# Reshaping a nanobody interface with a sulfhydryl oxidase

A tyrosine at the end of a helix was the landmark of this site on a protostome sulfhydryl oxidase. Arginines lay nearby, and beyond it ran a loop rich in glycine and aspartate.

Target sequence: MFVGTIGITGCPLDKLSLGRATWSLLHTMAAYYPEKPTAQQQKEMAGFIKGLSTFYPCLPCAIDFRKNLVLNPPELGSRHELSGWLCLQHNLVNKKCHKPLFDCSRVLERWRYGWADGSCDLPGMD

Starting nanobody (VHH): QVQLQESGGGLVQPGGSLRLSCAASGRTSNIYGSSWFRQAPGKEREFVAVARVDDGETFYADSVQGRFTVSRDDAKNTVYLQMNSLKPEDTAVYYCAIRKRDGLGRRVAYWGQGTQVTVSS

Predicted starting complex, target first:
Amino acid sequence: MFVGTIGITGCPLDKLSLGRATWSLLHTMAAYYPEKPTAQQQKEMAGFIKGLSTFYPCLPCAIDFRKNLVLNPPELGSRHELSGWLCLQHNLVNKKCHKPLFDCSRVLERWRYGWADGSCDLPGMD
Amino acid sequence: QVQLQESGGGLVQPGGSLRLSCAASGRTSNIYGSSWFRQAPGKEREFVAVARVDDGETFYADSVQGRFTVSRDDAKNTVYLQMNSLKPEDTAVYYCAIRKRDGLGRRVAYWGQGTQVTVSS
């Protein structure tokens, strides 16, 4: 079902590794979310985000995320809205950790299209 | 696979304009972007502009912002570069590239042969 290279002999993820994997999944899901989602698709995404906030195993992380969801409800009306909203949530964490903020106008370059300069592209084969 | 044919290059005076075209033929499915690069003698190839297919967004290198306009004609699988207010430093071979990707597959660029643009008085 999911194609990955993580073998069965690996070790449990720590807080930082889980966080990176979780942000990568969320940003990718947002980047491939429909531009014109149906009401049902919006409901399903809302349910997914709520479930994540309930079951994420880092308790301080989950409490903080639930607080942020109340203050800033998800923007589910389009791919651009959801991707931008998620980027802003990620920046709330970056600010608390005293990390540089990501330019959210480039979030779809980072997670869907690759950088405009083509640095993410492989050469074609014929 | 895919073939790219560039046209519209030439010699022009500073302040002039040119319009480059690049037509894609062959296996043109899954194109998600069309782009222009350029390479001046003795320099690395550099990004100029890109037009994305599904959302129509465009991006430009800082050196050409406001002077160049990239666009696509989806029915003809053709990308254009309108170059205005040309400067001698715009002199280069201009390359068309298309970007293909099937879902979450690899991002792959295919390149044309290039067309010369010379800006000189």

Every structure and binding effect described here was predicted by computation, not measured. Residues are numbered sequentially along each chain, without an antibody numbering scheme.

Initially, the nanobody's CDR1 and CDR2 met that tyrosine, target Tyr113, while CDR3 followed the loop. Each step mutated the parent sequence, meaning the best design up to that point.

## Step 1: Asp54→Arg + Leu104→Gly + Val108→Leu

In CDR2, Asp54 formed a salt bridge with target Arg112 and a hydrogen bond to Tyr113. In CDR3, Leu104 touched target Tyr32 and Val108 touched target Gly124.

Against the target, this variant was predicted to perform far worse than the starting sequence. No reliable pose emerged, though an arginine facing target Arg112 would plausibly be repelled.

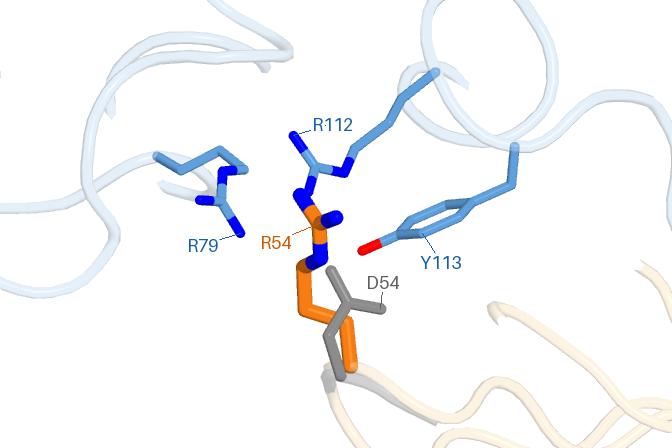
Asp54→Arg laid onto the earlier pose, with the old side chain gray, the new one orange, and target Arg79, Arg112 and Tyr113 blue. Each close-up shows one of several predicted models, with close polar atoms joined by dashes; the text counts only contacts that most of the models share.

## Step 2: Tyr32→Leu + Arg52→Phe

The binder's Tyr32 (CDR1) and Arg52 (CDR2) both rested against target Tyr113. Under these mutations, predicted affinity moved upward, and the variant became the parent sequence.

Both new residues still touched Tyr113, perhaps giving its ring a better nonpolar environment. Binder Arg99 gained hydrogen bonds to the backbone of target Tyr113, Gly114 and Trp115, although binder Asp54 let go of Tyr113. Neither mutation can be credited alone.

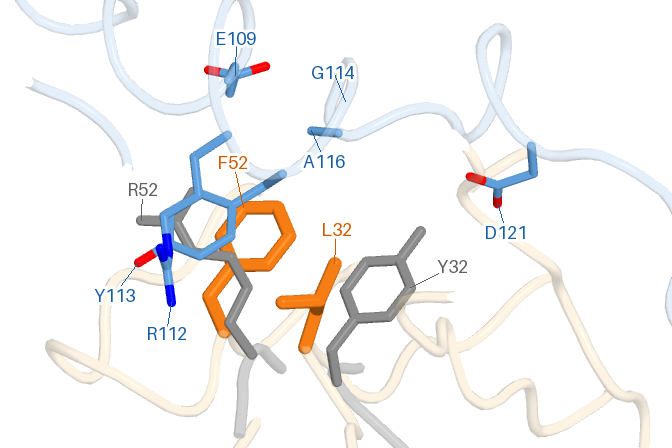
Arg52→Phe and Tyr32→Leu with target Glu109, Tyr113 and Ala116.

## Step 3: Phe52→Leu + Tyr110→Trp

Phe52 lay against target Tyr113, and Tyr110 of CDR3 against target Gly124. The pair was worth a look because it severely impaired predicted binding.

The binder could not be placed with confidence. Losing the ring at 52 or adding bulk at 110 may have been responsible.

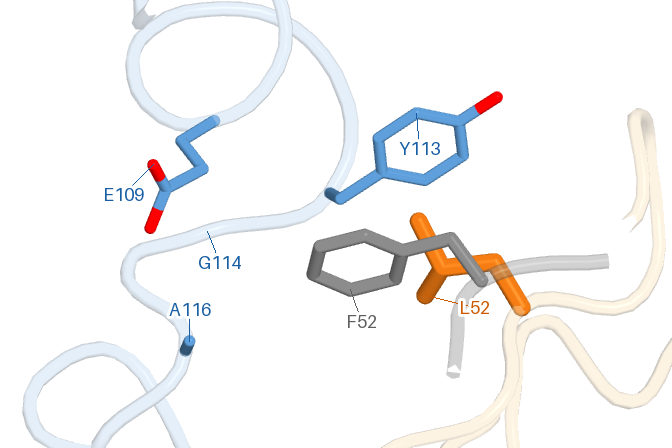
Phe52→Leu with target Glu109, Tyr113 and Ala116.

## Step 4: Arg99→Met + Arg101→Leu + Arg107→Ile

In CDR3, Arg99 hydrogen-bonded to the target backbone from Tyr113 to Ala116 and formed a salt bridge with Asp121. Arg101 touched target Tyr32, while Arg107 bonded to that tyrosine and the backbone of target Arg112 and Leu122.

For this variant, the interface was predicted to bind far worse, and its geometry was uncertain. Hydrophobic side chains cannot reproduce arginine's hydrogen bonds, which probably mattered.

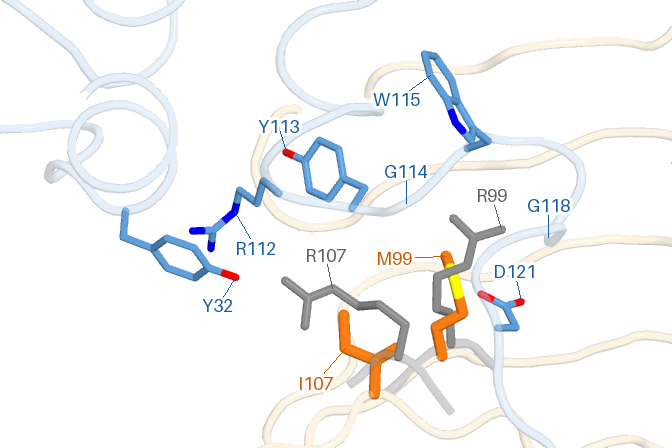
Arg107→Ile and Arg99→Met laid onto the earlier pose, with target Tyr32, Arg112 and Asp121.

## Step 5: Glu57→Thr + Arg99→Ile + Ala109→Phe

Glu57 of CDR2 only grazed target His80 and Tyr113, and Arg99 held the target loop. Ala109 of CDR3 sat against target Asp121, pairing its backbone with those of Leu122 and Gly124.

The variant was predicted to perform far worse than the parent sequence and had no dependable pose. Besides the lost arginine, a phenylalanine may have crowded the paired backbones.

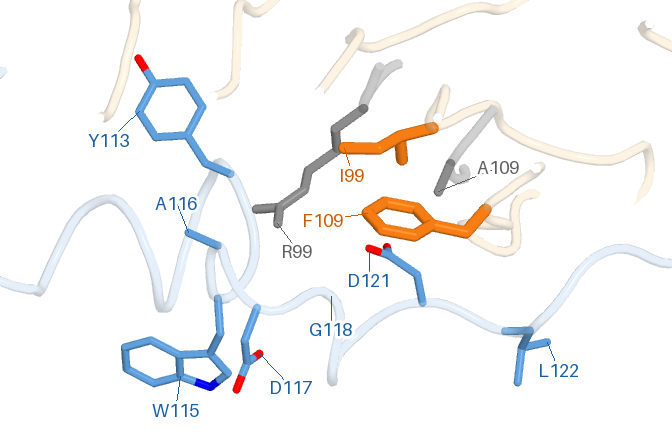
Ala109→Phe and Arg99→Ile with target Ala116, Asp121 and Leu122.

## Step 6: Asp54→Leu + Arg101→Trp + Arg106→Lys

Asp54 formed salt bridges with target Arg79 and Arg112. In CDR3, Arg101 contacted target Tyr32 and Arg106 contacted target Leu122. With these mutations, computed affinity moved downward.

Trp101 and Lys106 kept those partners, but Leu54 merely leaned on Arg79, and binder Arg107 lost its bond to target Tyr32. Removing an acid from a basic patch was a likely cost, even though binder Asp55 picked up Arg79.

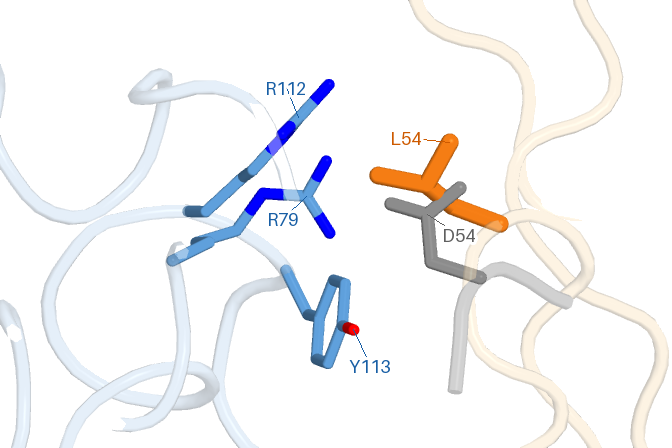
Asp54→Leu with target Arg79, Arg112 and Tyr113.

## Step 7: Val50→Leu + Phe59→His + Arg99→Ala

Val50 and Phe59 of CDR2 covered target Ala116, with Phe59 also reaching target Glu109, while Arg99 bonded to the loop backbone. Together, the mutations greatly impaired predicted binding.

There was no trustworthy complex to inspect. Alanine lacks arginine's reach and charge, and the CDR2 changes may also have disturbed the nonpolar packing.

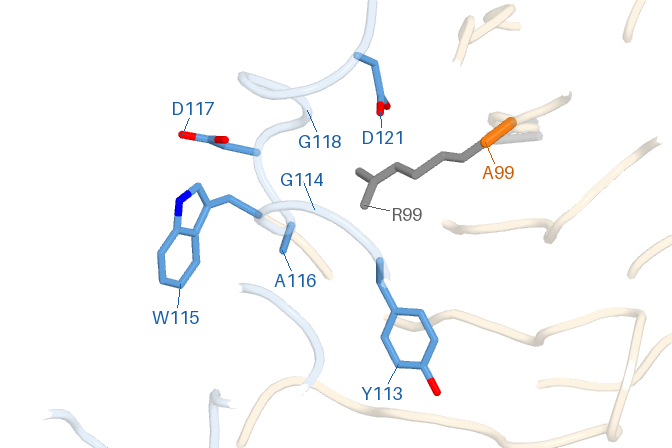
Arg99→Ala with target Tyr113 through Gly118 and Asp121.

## Step 8: Arg99→Gly + Ala109→Tyr

Binder Arg99 and Ala109 both contacted target Asp121 and hydrogen-bonded to the loop around it. The modelled interface bound far worse, with no convincing arrangement of the partners.

As in step 5, the likely trouble was a lost charged anchor, a large ring in place of a methyl group, or both.

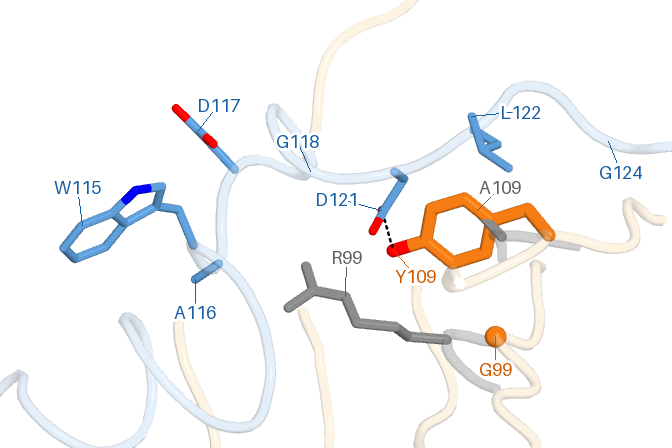
Ala109→Tyr and Arg99→Gly with target Asp121, Leu122 and Gly124.

## Step 9: Arg99→Gln + Arg107→Ile + Val108→Tyr

Arg99 paired with target Asp121, Arg107 bonded to target Tyr32 and the Arg112 backbone, and Val108 lay on target Leu122 and Gly124. Against the target, the variant's predicted performance fell far below that of the parent sequence.

Its contacts could not be established. Glutamine can donate hydrogen bonds, but being shorter and neutral, it may have been a poor substitute beside an aspartate.

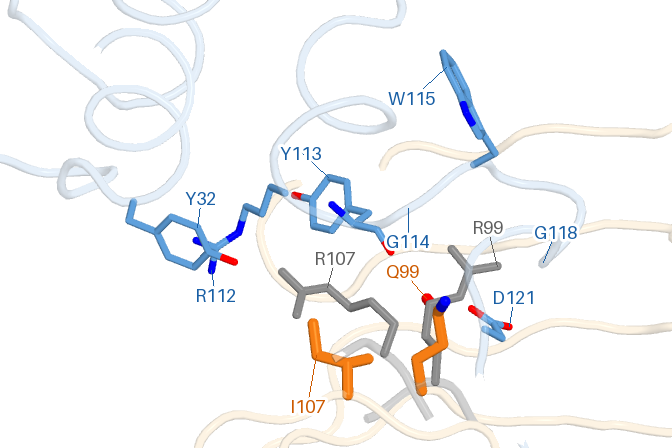
Arg99→Gln and Arg107→Ile laid onto the earlier pose, with target Tyr32, Arg112 and Asp121.

## Step 10: Val53→Ile + Glu57→Leu + Gly103→Tyr

Val53 (CDR2) and Gly103 (CDR3) had no consistent target contact, and Glu57 only brushed target His80 and Tyr113. Under these mutations, predicted affinity rose, and all three entered the parent sequence.

Leu57 settled against target Leu108 and Tyr113, a sensible hydrophobic match. Binder Asp55 gained salt bridges with target Arg79 and Arg112, while binder Asp54 gave up Arg79. Ile53 and Tyr103 still lacked stable partners, so contacts did not explain any contribution from them.

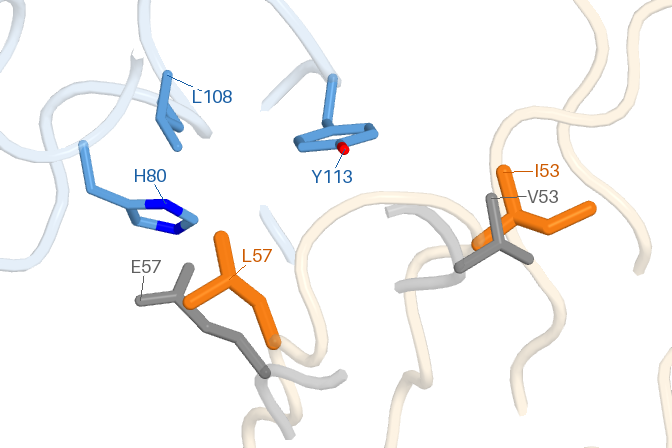
Glu57→Leu and Val53→Ile with target His80, Leu108 and Tyr113.

## Step 11: Val50→Thr + Phe59→Leu + Arg107→Gly

Val50 and Phe59 packed around target Ala116, and Arg107 linked target Tyr32 with the Arg112 backbone. This combination deserved attention because it sharply weakened predicted binding.

Thr50 hydrogen-bonded to the Ala116 backbone and Leu59 preserved the packing, but Gly107 retained only its backbone bond to target Leu122. Binder Asp55 and Leu57 also lost contact with target Leu108. The missing arginine and glycine's flexibility were plausible causes, though neither was isolated.

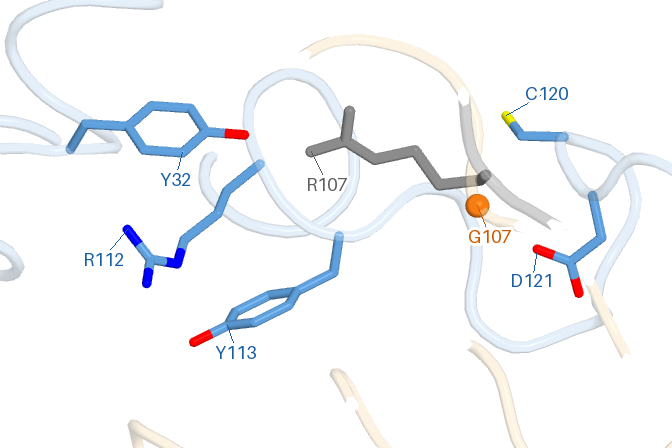
Arg107→Gly with target Tyr32, Arg112 and Tyr113.

## Step 12: Asp55→Gly + Arg99→Gly

Asp55 bridged target Arg79 and Arg112 and hydrogen-bonded to Tyr113, while Arg99 engaged the target loop and Asp121. For this variant, the interface was expected to bind far worse.

No pose was well supported. Stripping charge pairs from both CDR2 and CDR3 probably outweighed any relief of repulsion between binder Asp55 and target Glu35.

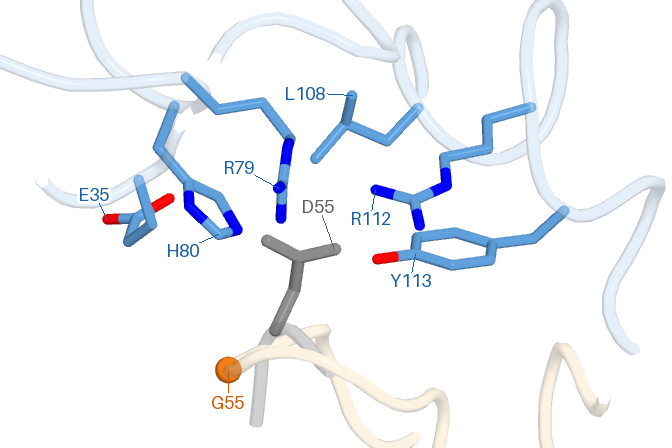
Asp55→Gly with target Glu35, Arg79, Arg112 and Tyr113.

## Step 13: Leu32→Tyr + Phe52→Arg + Gly105→Ile

Leu32 and Phe52 both touched target Tyr113, whereas Gly105 of CDR3 had no regular partner. The variant was computed to perform far worse than the parent sequence, and its placement was unresolved.

Undoing step 2 likely contributed. However, the starting design had formed an interface with the same tyrosine and arginine, so Ile105 or the mutations from step 10 may also have mattered.

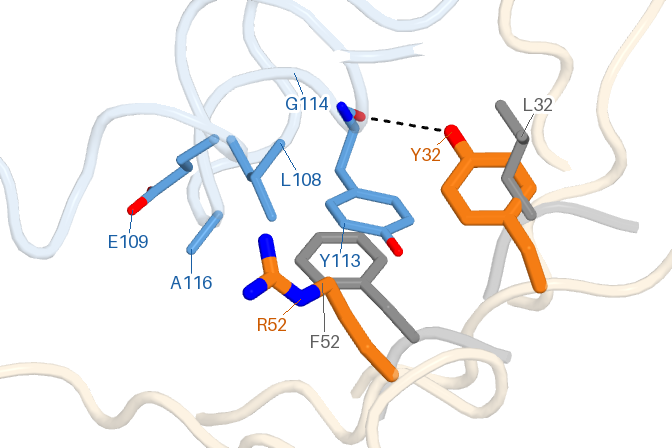
Phe52→Arg and Leu32→Tyr with target Leu108, Glu109 and Tyr113.

## Step 14: Leu32→Tyr + Arg99→Leu + Arg101→Phe

Leu32 contacted target Tyr113, Arg99 gripped the loop, and Arg101 by now only skimmed target Tyr32. Under these mutations, modelled affinity dropped steeply.

The binder's new Tyr32 still met target Tyr113, and Phe101 remained peripheral. Leu99, however, scarcely reached target Asp121 and made none of arginine's hydrogen bonds, making it the leading suspect.

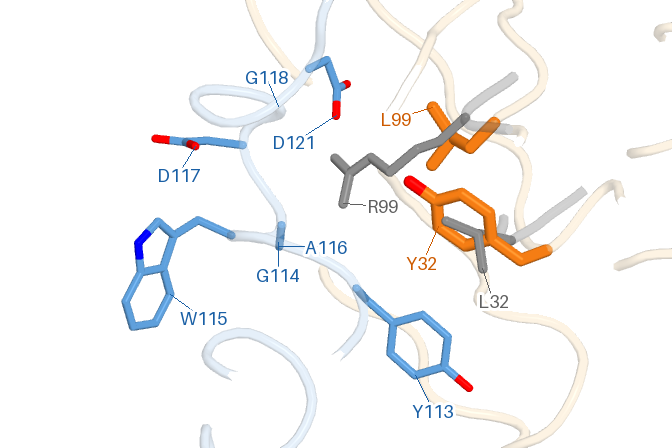
Arg99→Leu and Leu32→Tyr with target Tyr113 through Gly118 and Asp121.

## Step 15: Val50→Ile + Phe52→Leu + Arg107→Asn

Val50 touched target Ala116, Phe52 touched target Tyr113, and Arg107 bonded to target Tyr32 and the Arg112 backbone. These mutations impaired predicted binding.

Ile50 and Leu52 kept their partners. Asn107 held its backbone pairing with target Leu122 but traded the other bonds for one to the Tyr113 backbone, probably for lack of reach. Since Leu52 allowed a defined pose here, Trp110 may have contributed to the larger loss in step 3.

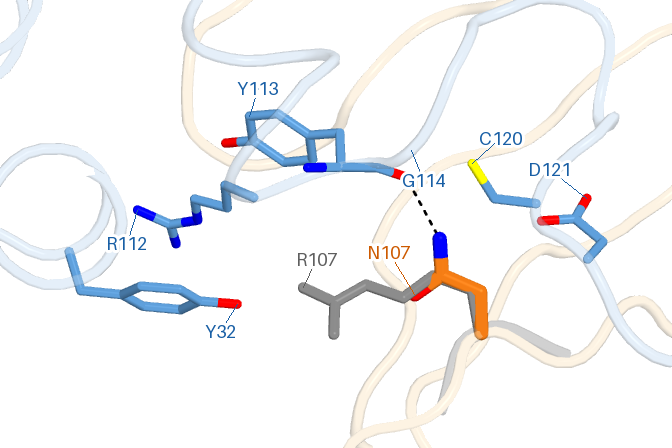
Arg107→Asn with target Tyr32, Arg112, Tyr113 and Asp121.

## Step 16: Arg99→Tyr + Tyr110→Val

Arg99 tied the target loop's backbone to Asp121, and Tyr110 covered target Gly124. The resulting interface was predicted to bind far worse.

Without a credible pose, the reasons remained tentative. A rigid, neutral tyrosine is a poor mimic of arginine, and valine offers less flat surface to lay against a glycine.

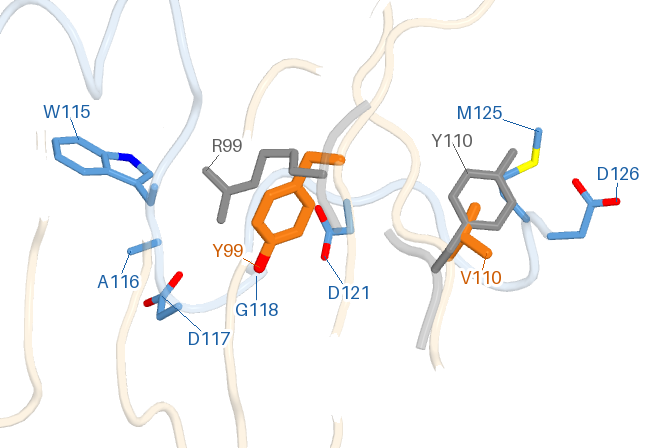
Arg99→Tyr and Tyr110→Val with target Trp115, Asp121 and Met125.

## Step 17: Arg99→Lys + Arg107→Ile

Arg99 bonded to target Asp121 and the backbone from Tyr113 to Ala116, while Arg107 reached target Tyr32, Arg112 and Leu122. Against the target, the variant was predicted to perform worse than the parent sequence.

Lys99 preserved the salt bridge but bonded to the backbone only at Trp115. Ile107 rested on Asp121 and kept its backbone bond to Leu122. The loss was milder than in any other variant lacking Arg99, suggesting that positive charge did part of the job and arginine's branched set of hydrogen-bond donors added to it.

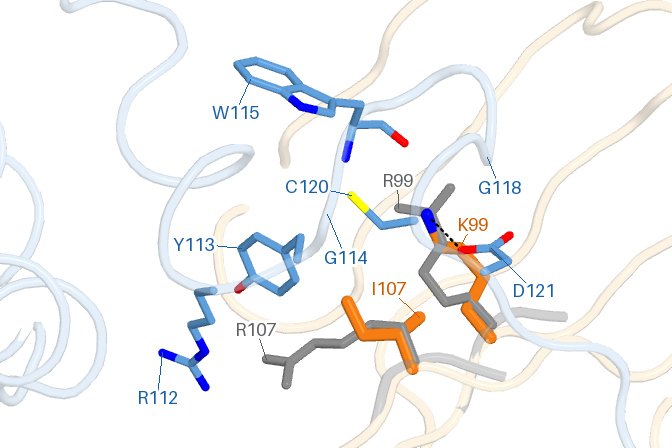
Arg99→Lys and Arg107→Ile with target Arg112, Trp115 and Asp121.

## Step 18: Leu32→Phe + Arg99→Val + Tyr110→Arg

Leu32 sat against target Tyr113, Arg99 against the loop and Asp121, and Tyr110 against target Gly124. Under these mutations, predicted affinity moved far downward.

No clear binding mode appeared. A short, nonpolar residue at 99 was the likeliest problem, although the other two mutations could have added to it.

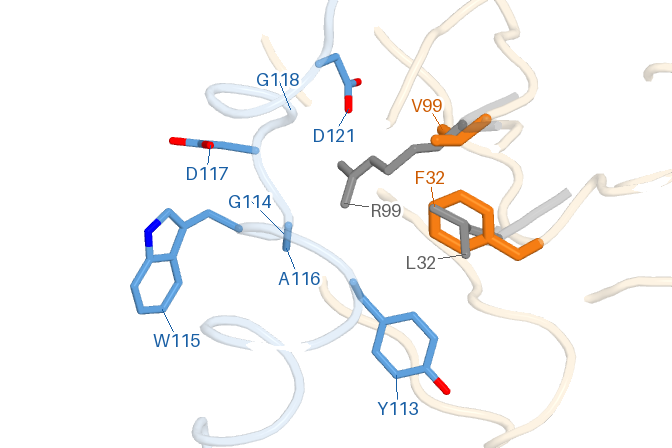
Arg99→Val and Leu32→Phe with target Tyr113, Ala116 and Asp121.

## What this target wants from a binder

The best design came from step 10 and carried Tyr32→Leu + Arg52→Phe + Val53→Ile + Glu57→Leu + Gly103→Tyr. It was predicted to bind far better than the start, with moderate confidence in the modelled interface.

Final sequence: QVQLQESGGGLVQPGGSLRLSCAASGRTSNILGSSWFRQAPGKEREFVAVAFIDDGLTFYADSVQGRFTVSRDDAKNTVYLQMNSLKPEDTAVYYCAIRKRDYLGRRVAYWGQGTQVTVSS

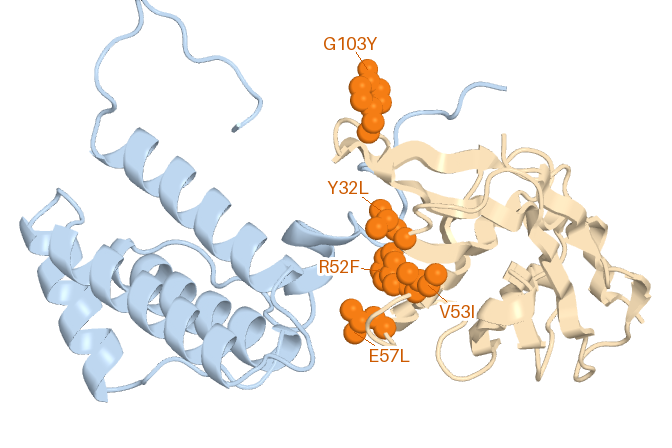
The whole final complex, with the target pale blue, the binder pale orange and side chains that differ from the start as orange spheres.

Above all, the predictions favored arginine at binder position 99, where it could satisfy both target Asp121 and the loop backbone. Every variant that replaced it fared worse, although each carried other mutations too. They also favored Arg107 reaching target Tyr32 and the Arg112 backbone, a small Ala109 where the two backbones paired, and Tyr110 over target Gly124.

Around target Tyr113 and Leu108, the predictions favored nonpolar side chains, namely binder Leu32, Phe52 and Leu57. The neighboring target Arg79 and Arg112 suited acids at binder positions 54 and 55. Binder Val50 and Phe59 covered target Ala116, while the untested framework residues Phe37 and Phe47 lay against target Asp117.

On this computed evidence, the changes to avoid were an uncharged residue at binder position 99, a shorter side chain at 107, a bulky ring at 109, and removal of the CDR2 acids facing the target's arginines.